Engineer: The target is the bacterial addiction module toxin RelE: MTLWVVNITKTAAKELEKLPKEIREISAQLRIDLKSEGPIPKGWIVKMLKGEQNMYSVRLKREYRLIYQVQQPNIIIIRIAHRKDVYRNVY
The starting nanobody, numbered sequentially like the target, is: EVQLVESGGGLVQPGGSLRLSCAASGVDFSSSPVGWFRQAPGKGREFVATHSSPSLSYRTNYADSVKGRFTISRDNAGNSVYLQMNSLRAEDTAVYYCLFVTAGDYGSGGIPDYWGQGTQVTVSS

Modelled complex:
């Protein structure tokens, strides 16, 4: 059970800093779970995004989503935003 | 400056117990998840246990190999996290590291993960 390498883009880091404290805390737990379990961690609602290979969306409470791209052993978080905005500019 | 210091490792016989401590300074980790990981010789670092943040009701999670034997706990007033290890086995022999993950400033360096220096646990007859 080797660790995955979890990184974040500058864009996603800026988005994360603007989010409510609760969402930032939940995202920190996701990053630990991604490190230890890989791209489909247990206890998270994960969806593979159509049209883009190796891209996933995770539900952070009702209103927020986190998007990451998988290139084993790397997981790269590219977006963290409100669900209404998060899929814009993914492509 | 954030510092994490593990202690409590040592040599113990199979079936024995140890209690590891991770003391944090330069950061209040009461709002962040913390975890224990371990690395056996010649192997990659692997997950052992996590103690979540308040937003997740301080939920704990364990690797299957340690469930029922290990217990993670935290002391927010003392800025510390612990790992109680019971019924130790030879396969538990590893360097144990604590991990703190912050939702803090990510500047140009990405997500800051803070690891301790590690404490050796050796389970041998």

Analyst: All structures and binding outcomes here are computed predictions, not measurements.

Engineer: What do S55G, L56Y, S108T and D113Y do to the nanobody?

Analyst: Predicted affinity falls. In CDR2, Gly55 gives up serine's hydrogen bonds to the target's Glu25, while Tyr56 trades target Ile26 for Trp44. In CDR3, Tyr113 packs against target Lys35 but cannot keep aspartate's salt bridge. Those polar losses may outweigh the new packing. The starting design remains the current lead.

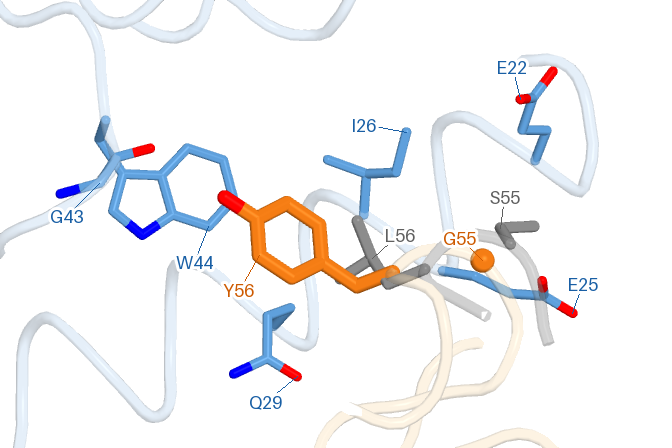
L56Y and S55G near target Glu25, Ile26, Gln29 and Trp44, with old side chains gray, new ones orange and target residues blue. Dashes in these pictures mark polar contacts in a single prediction; the description keeps to bonds found in a majority of the models.

Engineer: What about G110Y and P112Y in CDR3?

Analyst: They bring a large predicted gain and become the current lead. The old glycine and proline hardly engaged the target. In a shifted pose, Tyr110 lies against the target's helical Lys10, Ala13, Lys14 and Glu17. Tyr112 packs on target Ile8, Ala13 and Leu16 and hydrogen-bonds to Glu17. Tyrosine plausibly suits this mixed surface, offering a ring for nonpolar atoms and a hydroxyl for polar ones.

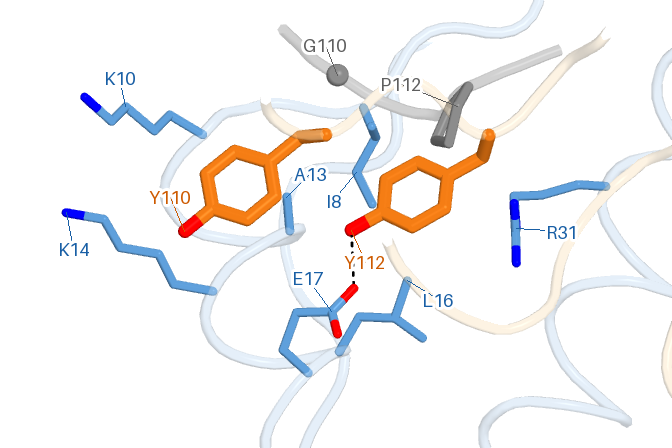
G110Y and P112Y near target Ile8, Ala13, Leu16 and Glu17, with the old binder laid onto the new pose.

Engineer: And T102S with D113N?

Analyst: The pair badly underperforms in silico, with no reliable pose. In the current lead, Thr102's backbone hydrogen-bonds to target Arg31 and Asp113 pairs with target Lys35. Serine could keep a backbone bond, whereas neutral asparagine cannot form a salt bridge, so the lost charge is a suspect.

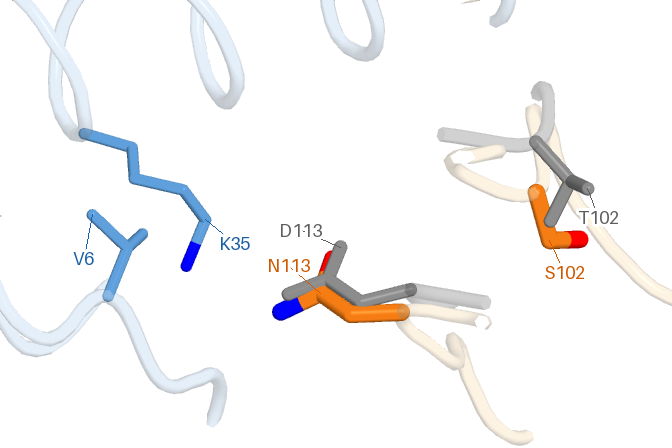
T102S and D113N, with target Val6 and Lys35.

Engineer: How do V101F and Y110W fare?

Analyst: Predicted affinity falls sharply, and the binder's placement is uncertain. Val101 ordinarily sits against the target's helical Ala28, Arg31 and Ile32. Phenylalanine might crowd that spot, or tryptophan might fit poorly at 110, but the contacts cannot settle it.

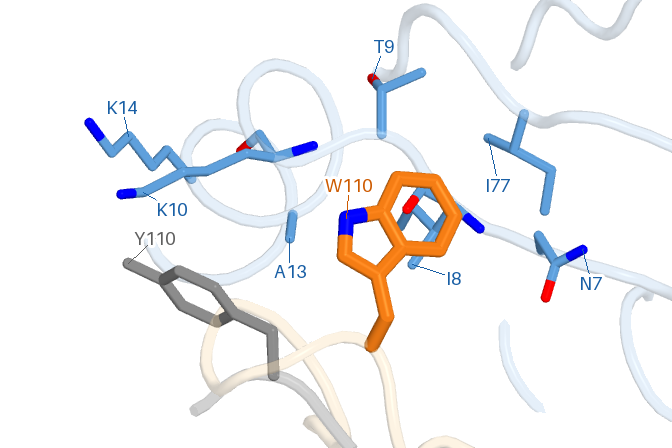
Y110W laid onto the earlier pose, near target Lys10, Ala13 and Lys14.

Engineer: The next round has Y112L and D113E.

Analyst: That is far inferior by the score. Glu113 keeps the salt bridge to target Lys35. Leu112 still touches target Ile8 but moves toward Val6 and Arg31, leaving Ala13, Leu16 and the Glu17 hydrogen bond. The missing tyrosine seems the likelier cause.

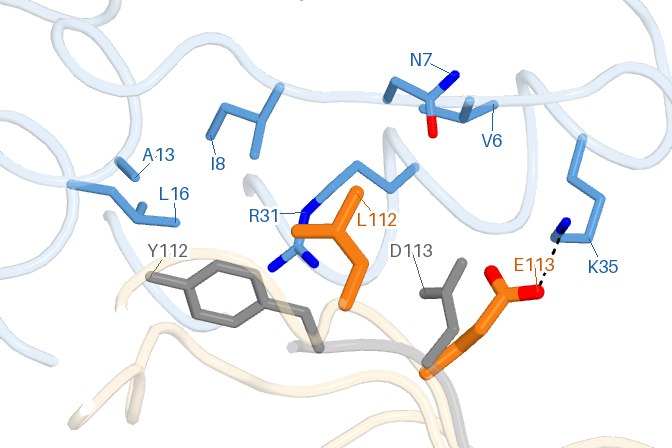
Y112L and D113E near target Ile8, Leu16, Arg31 and Lys35.

Engineer: What happens with S52T, S55A, A103P and D105N?

Analyst: A large predicted loss. Thr52 adds packing on target Gln29, and Pro103 keeps alanine's contacts with target Arg24 and Glu25. However, Ala55 has no hydroxyl for Glu25, Asn105 drops the backbone bond to target Glu17, and the binder's Tyr110 loses most of its packing. That loosening of CDR3 may be the main cost.

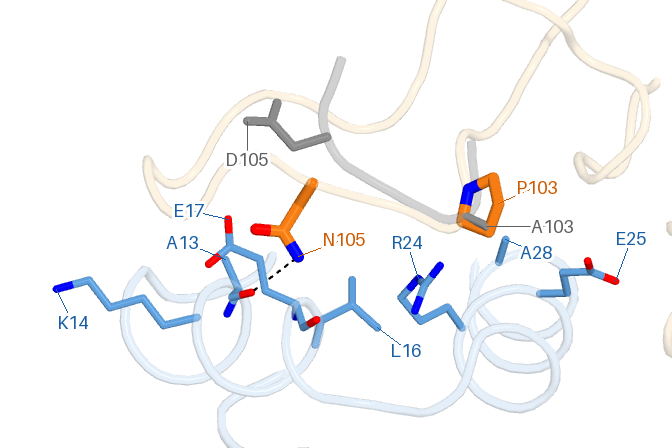
A103P and D105N near target Ala13, Glu17, Arg24 and Glu25.

Engineer: And V101P, G104F, Y110F and D113S?

Analyst: Predicted affinity drops steeply, leaving no dependable pose. The substitutions constrain the backbone at 101, add bulk near target Glu17, and remove both Tyr110's hydroxyl and the charge facing target Lys35. Their effects cannot be separated.

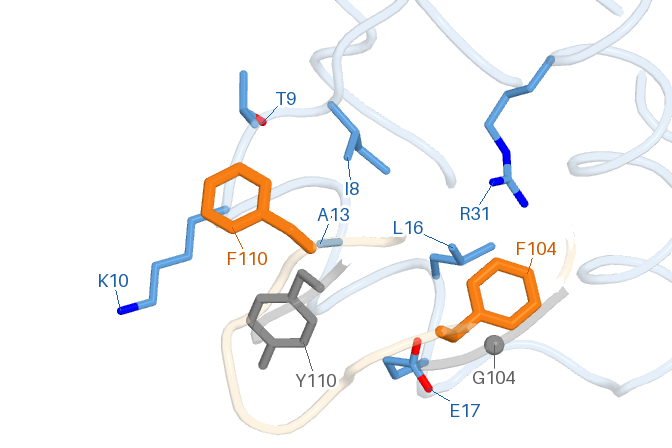
Y110F and G104F laid onto the earlier pose, near target Lys10, Ala13 and Glu17.

Engineer: What comes of L99T with Y112R?

Analyst: It underperforms heavily in silico. The shorter Thr99 only grazes target Ile32 and Lys35, where leucine packed. Arg112 could in principle pair with target Glu17, yet makes no lasting contact. Both sites appear to want nonpolar bulk.

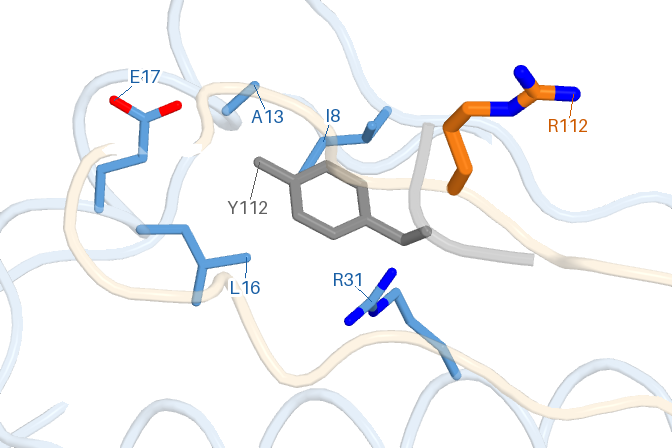
Y112R near target Ile8, Ala13, Leu16 and Glu17.

Engineer: How about V34A, L56F, G104S and Y106G?

Analyst: Predicted affinity rises, and all four carry forward into the current lead. Ser104 gains a hydrogen bond to target Glu17, which glycine only brushed. Phe56 covers target Ile26 and Gln29 as leucine did. Position 34 remains marginal, and 106 was already off the interface. The new bond may help, though no substitution is isolated. Packing on Glu17 also passes from the binder's Tyr110 to Asp105, despite the two acids' like charges.

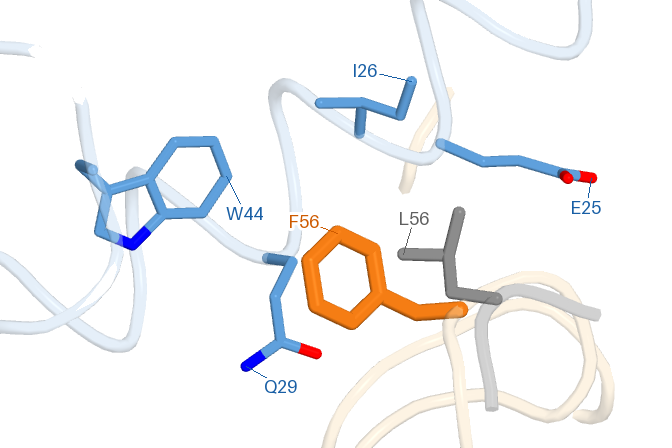
L56F near target Glu25, Ile26, Gln29 and Trp44.

Engineer: Then S52G, D105V, S108D and I111V?

Analyst: The result is a large predicted loss. Val105 removes the like-charge pairing and packs on target Ala13, Leu16 and Glu17, while Val111 reaches target Ile8. But the bonds from binder positions 104 and 105 to Glu17 vanish, and Tyr110 leaves target Ala13 and Lys14. Gly52 and Asp108 hardly touch the target. Added hydrophobic contact apparently cannot replace the loop's earlier arrangement.

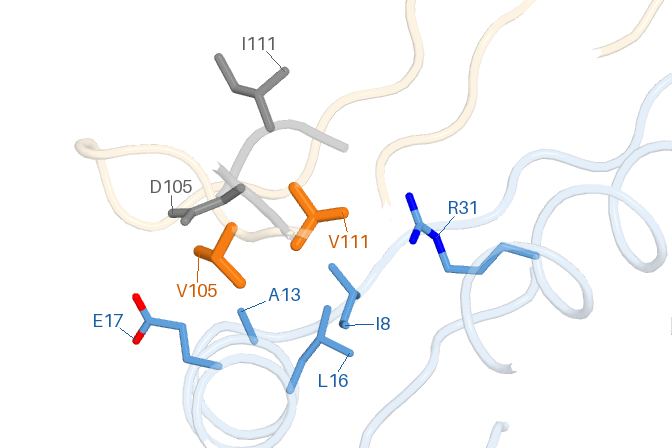
D105V and I111V near target Ile8, Ala13, Leu16 and Glu17.

Engineer: What do S31Q and V101D give?

Analyst: They are inferior by the score. Asp101 forms salt bridges with target Arg31 and Lys35 but loses valine's packing on Ile32. In CDR1, Gln31 loses serine's hydrogen bond to target Glu25, and Tyr110 again sheds contacts. The new charge pairs may not repay the cost of burying a carboxylate.

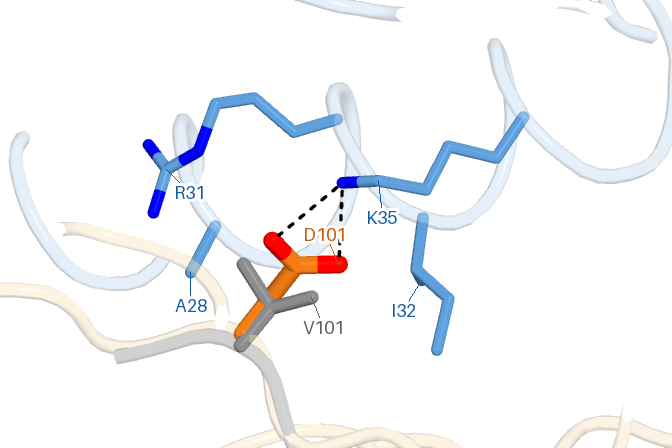
V101D near target Ala28, Arg31, Ile32 and Lys35.

Engineer: And R59H, V101Y, Y110V and Y112V?

Analyst: Predicted affinity falls a long way, and no pose can be trusted. The round replaces Arg59, which forms a salt bridge with target Asp33, enlarges 101 and removes both CDR3 tyrosines. Any of these could be responsible.

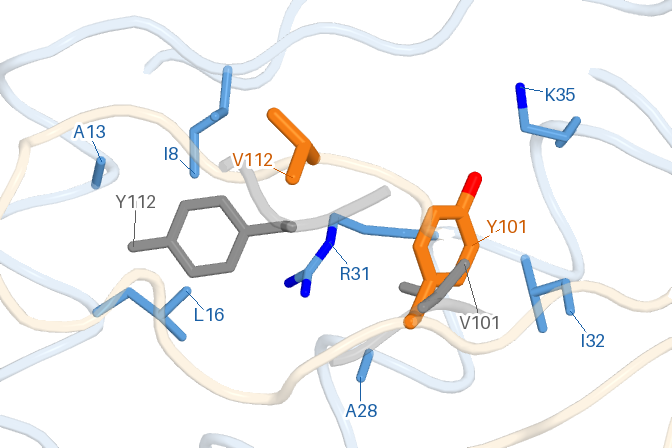
V101Y and Y112V near target Ile8, Leu16, Ala28 and Ile32.

Engineer: What about L99R and D105L?

Analyst: Another large predicted loss, again without a settled pose. Arginine would put a positive charge where Leu99 packs on target Ile32 and Lys35, which could repel the lysine. Leu105 might also disturb the loop beside target Glu17.

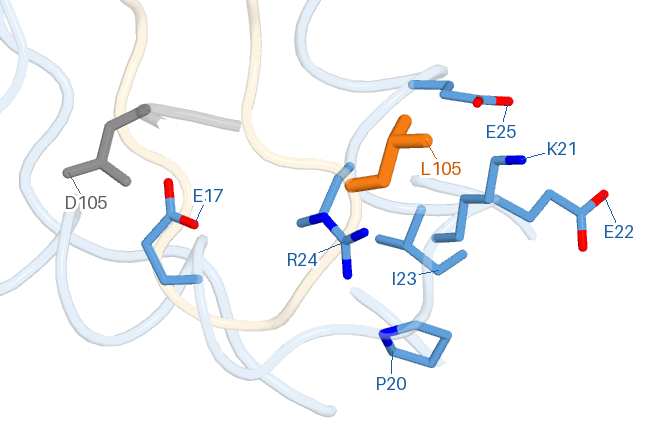
D105L laid onto the earlier pose, near target Glu17, Lys21 and Arg24.

Engineer: How does the round with S53Q, F56M, D105N and Y112I go?

Analyst: It is much inferior by the score. Gln53 gains a bond to the backbone of target Glu25, Met56 keeps phenylalanine's partners, and Asn105 bonds to target Ala13 instead of Glu17. Ile112 loses all of tyrosine's steady contacts, suggesting that hydrophobicity alone is insufficient there.

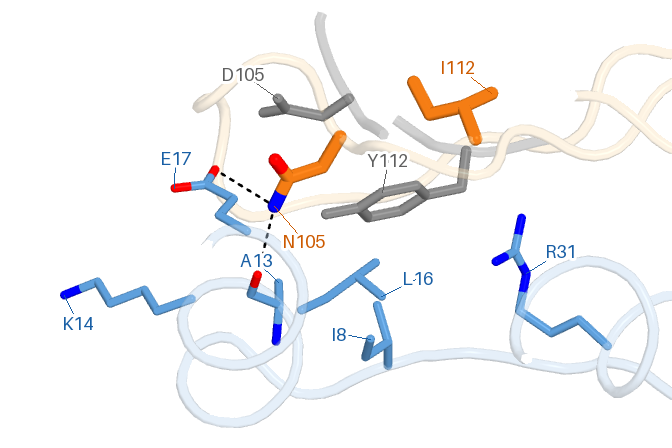
Y112I and D105N near target Ile8, Ala13, Leu16 and Glu17.

Engineer: What if F56L and Y112P restore two starting residues?

Analyst: Predicted affinity falls markedly. The pose shifts, Leu56 keeps target Ile26 but not Gln29, and Pro112 makes no stable contact. Since an earlier lead tolerated Leu56, losing Tyr112 probably matters more.

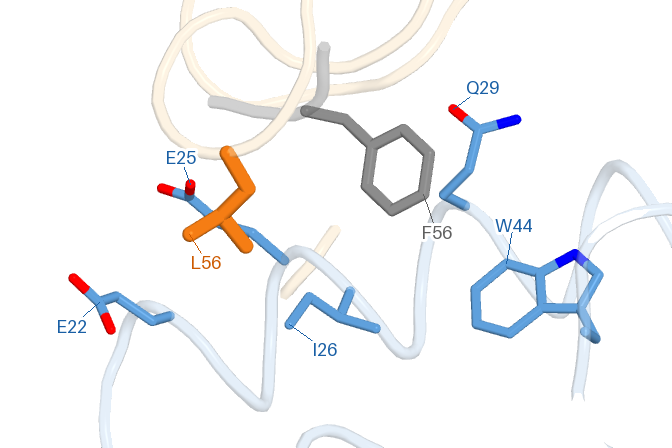
F56L near target Ile26, Gln29 and Trp44.

Engineer: And F56A, S57G, S104G and Y110R?

Analyst: They underperform in silico. Ala56 no longer reaches target Ile26 or Gln29, and position 57 stays out of contact. Arg110 forms a salt bridge with target Glu17 but abandons tyrosine's packing on Lys10, Ala13 and Lys14. Binder positions 104 and 105 both lose their bonds to Glu17. The salt bridge seems too little compensation.

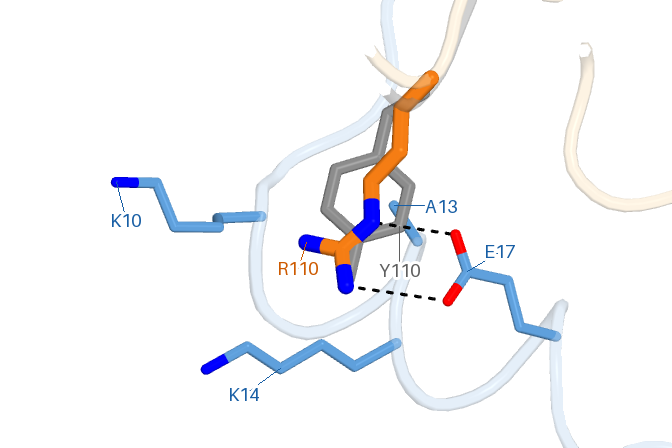
Y110R near target Lys10, Ala13, Lys14 and Glu17.

Engineer: Which design is best overall?

Analyst: The one carrying G110Y, P112Y, V34A, L56F, G104S and Y106G. It far outperforms the start in silico, with a confidently modelled interface: EVQLVESGGGLVQPGGSLRLSCAASGVDFSSSPAGWFRQAPGKGREFVATHSSPSFSYRTNYADSVKGRFTISRDNAGNSVYLQMNSLRAEDTAVYYCLFVTASDGGSGYIYDYWGQGTQVTVSS

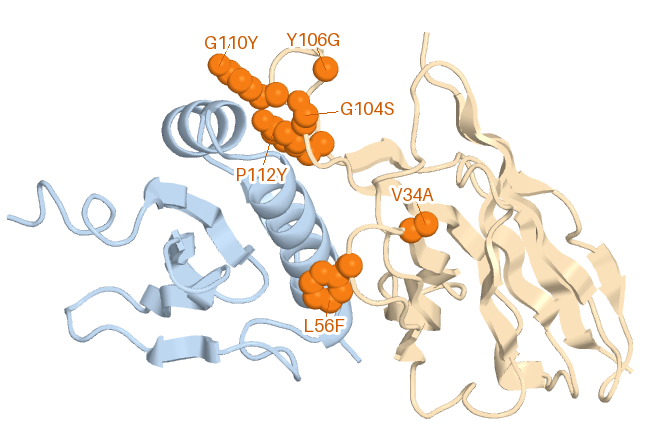
The final complex, target pale blue and binder pale orange, with side chains that differ from the start as orange spheres.

Engineer: So what does this target want from a binder?

Analyst: The predictions favor tyrosines at 110 and 112, covering the target's Ile8, Lys10, Ala13, Lys14 and Leu16. Hydrogen bonds from Tyr112, Ser104 and the Asp105 backbone converge on target Glu17.

Along the target's helix from Arg24 to Glu37, they favor nonpolar packing from Pro33, Phe56, Leu99 and a compact Val101. Around that sit polar partners: Ser31 and Ser55 for target Glu25, Arg59 for target Asp33, and an acid at 113 for target Lys35.

They argue against replacing either tyrosine or Asp105, putting charge at 99 or 101, enlarging 101, or neutralizing 113. These substitutions all came in combinations, so each position's rule remains an inference.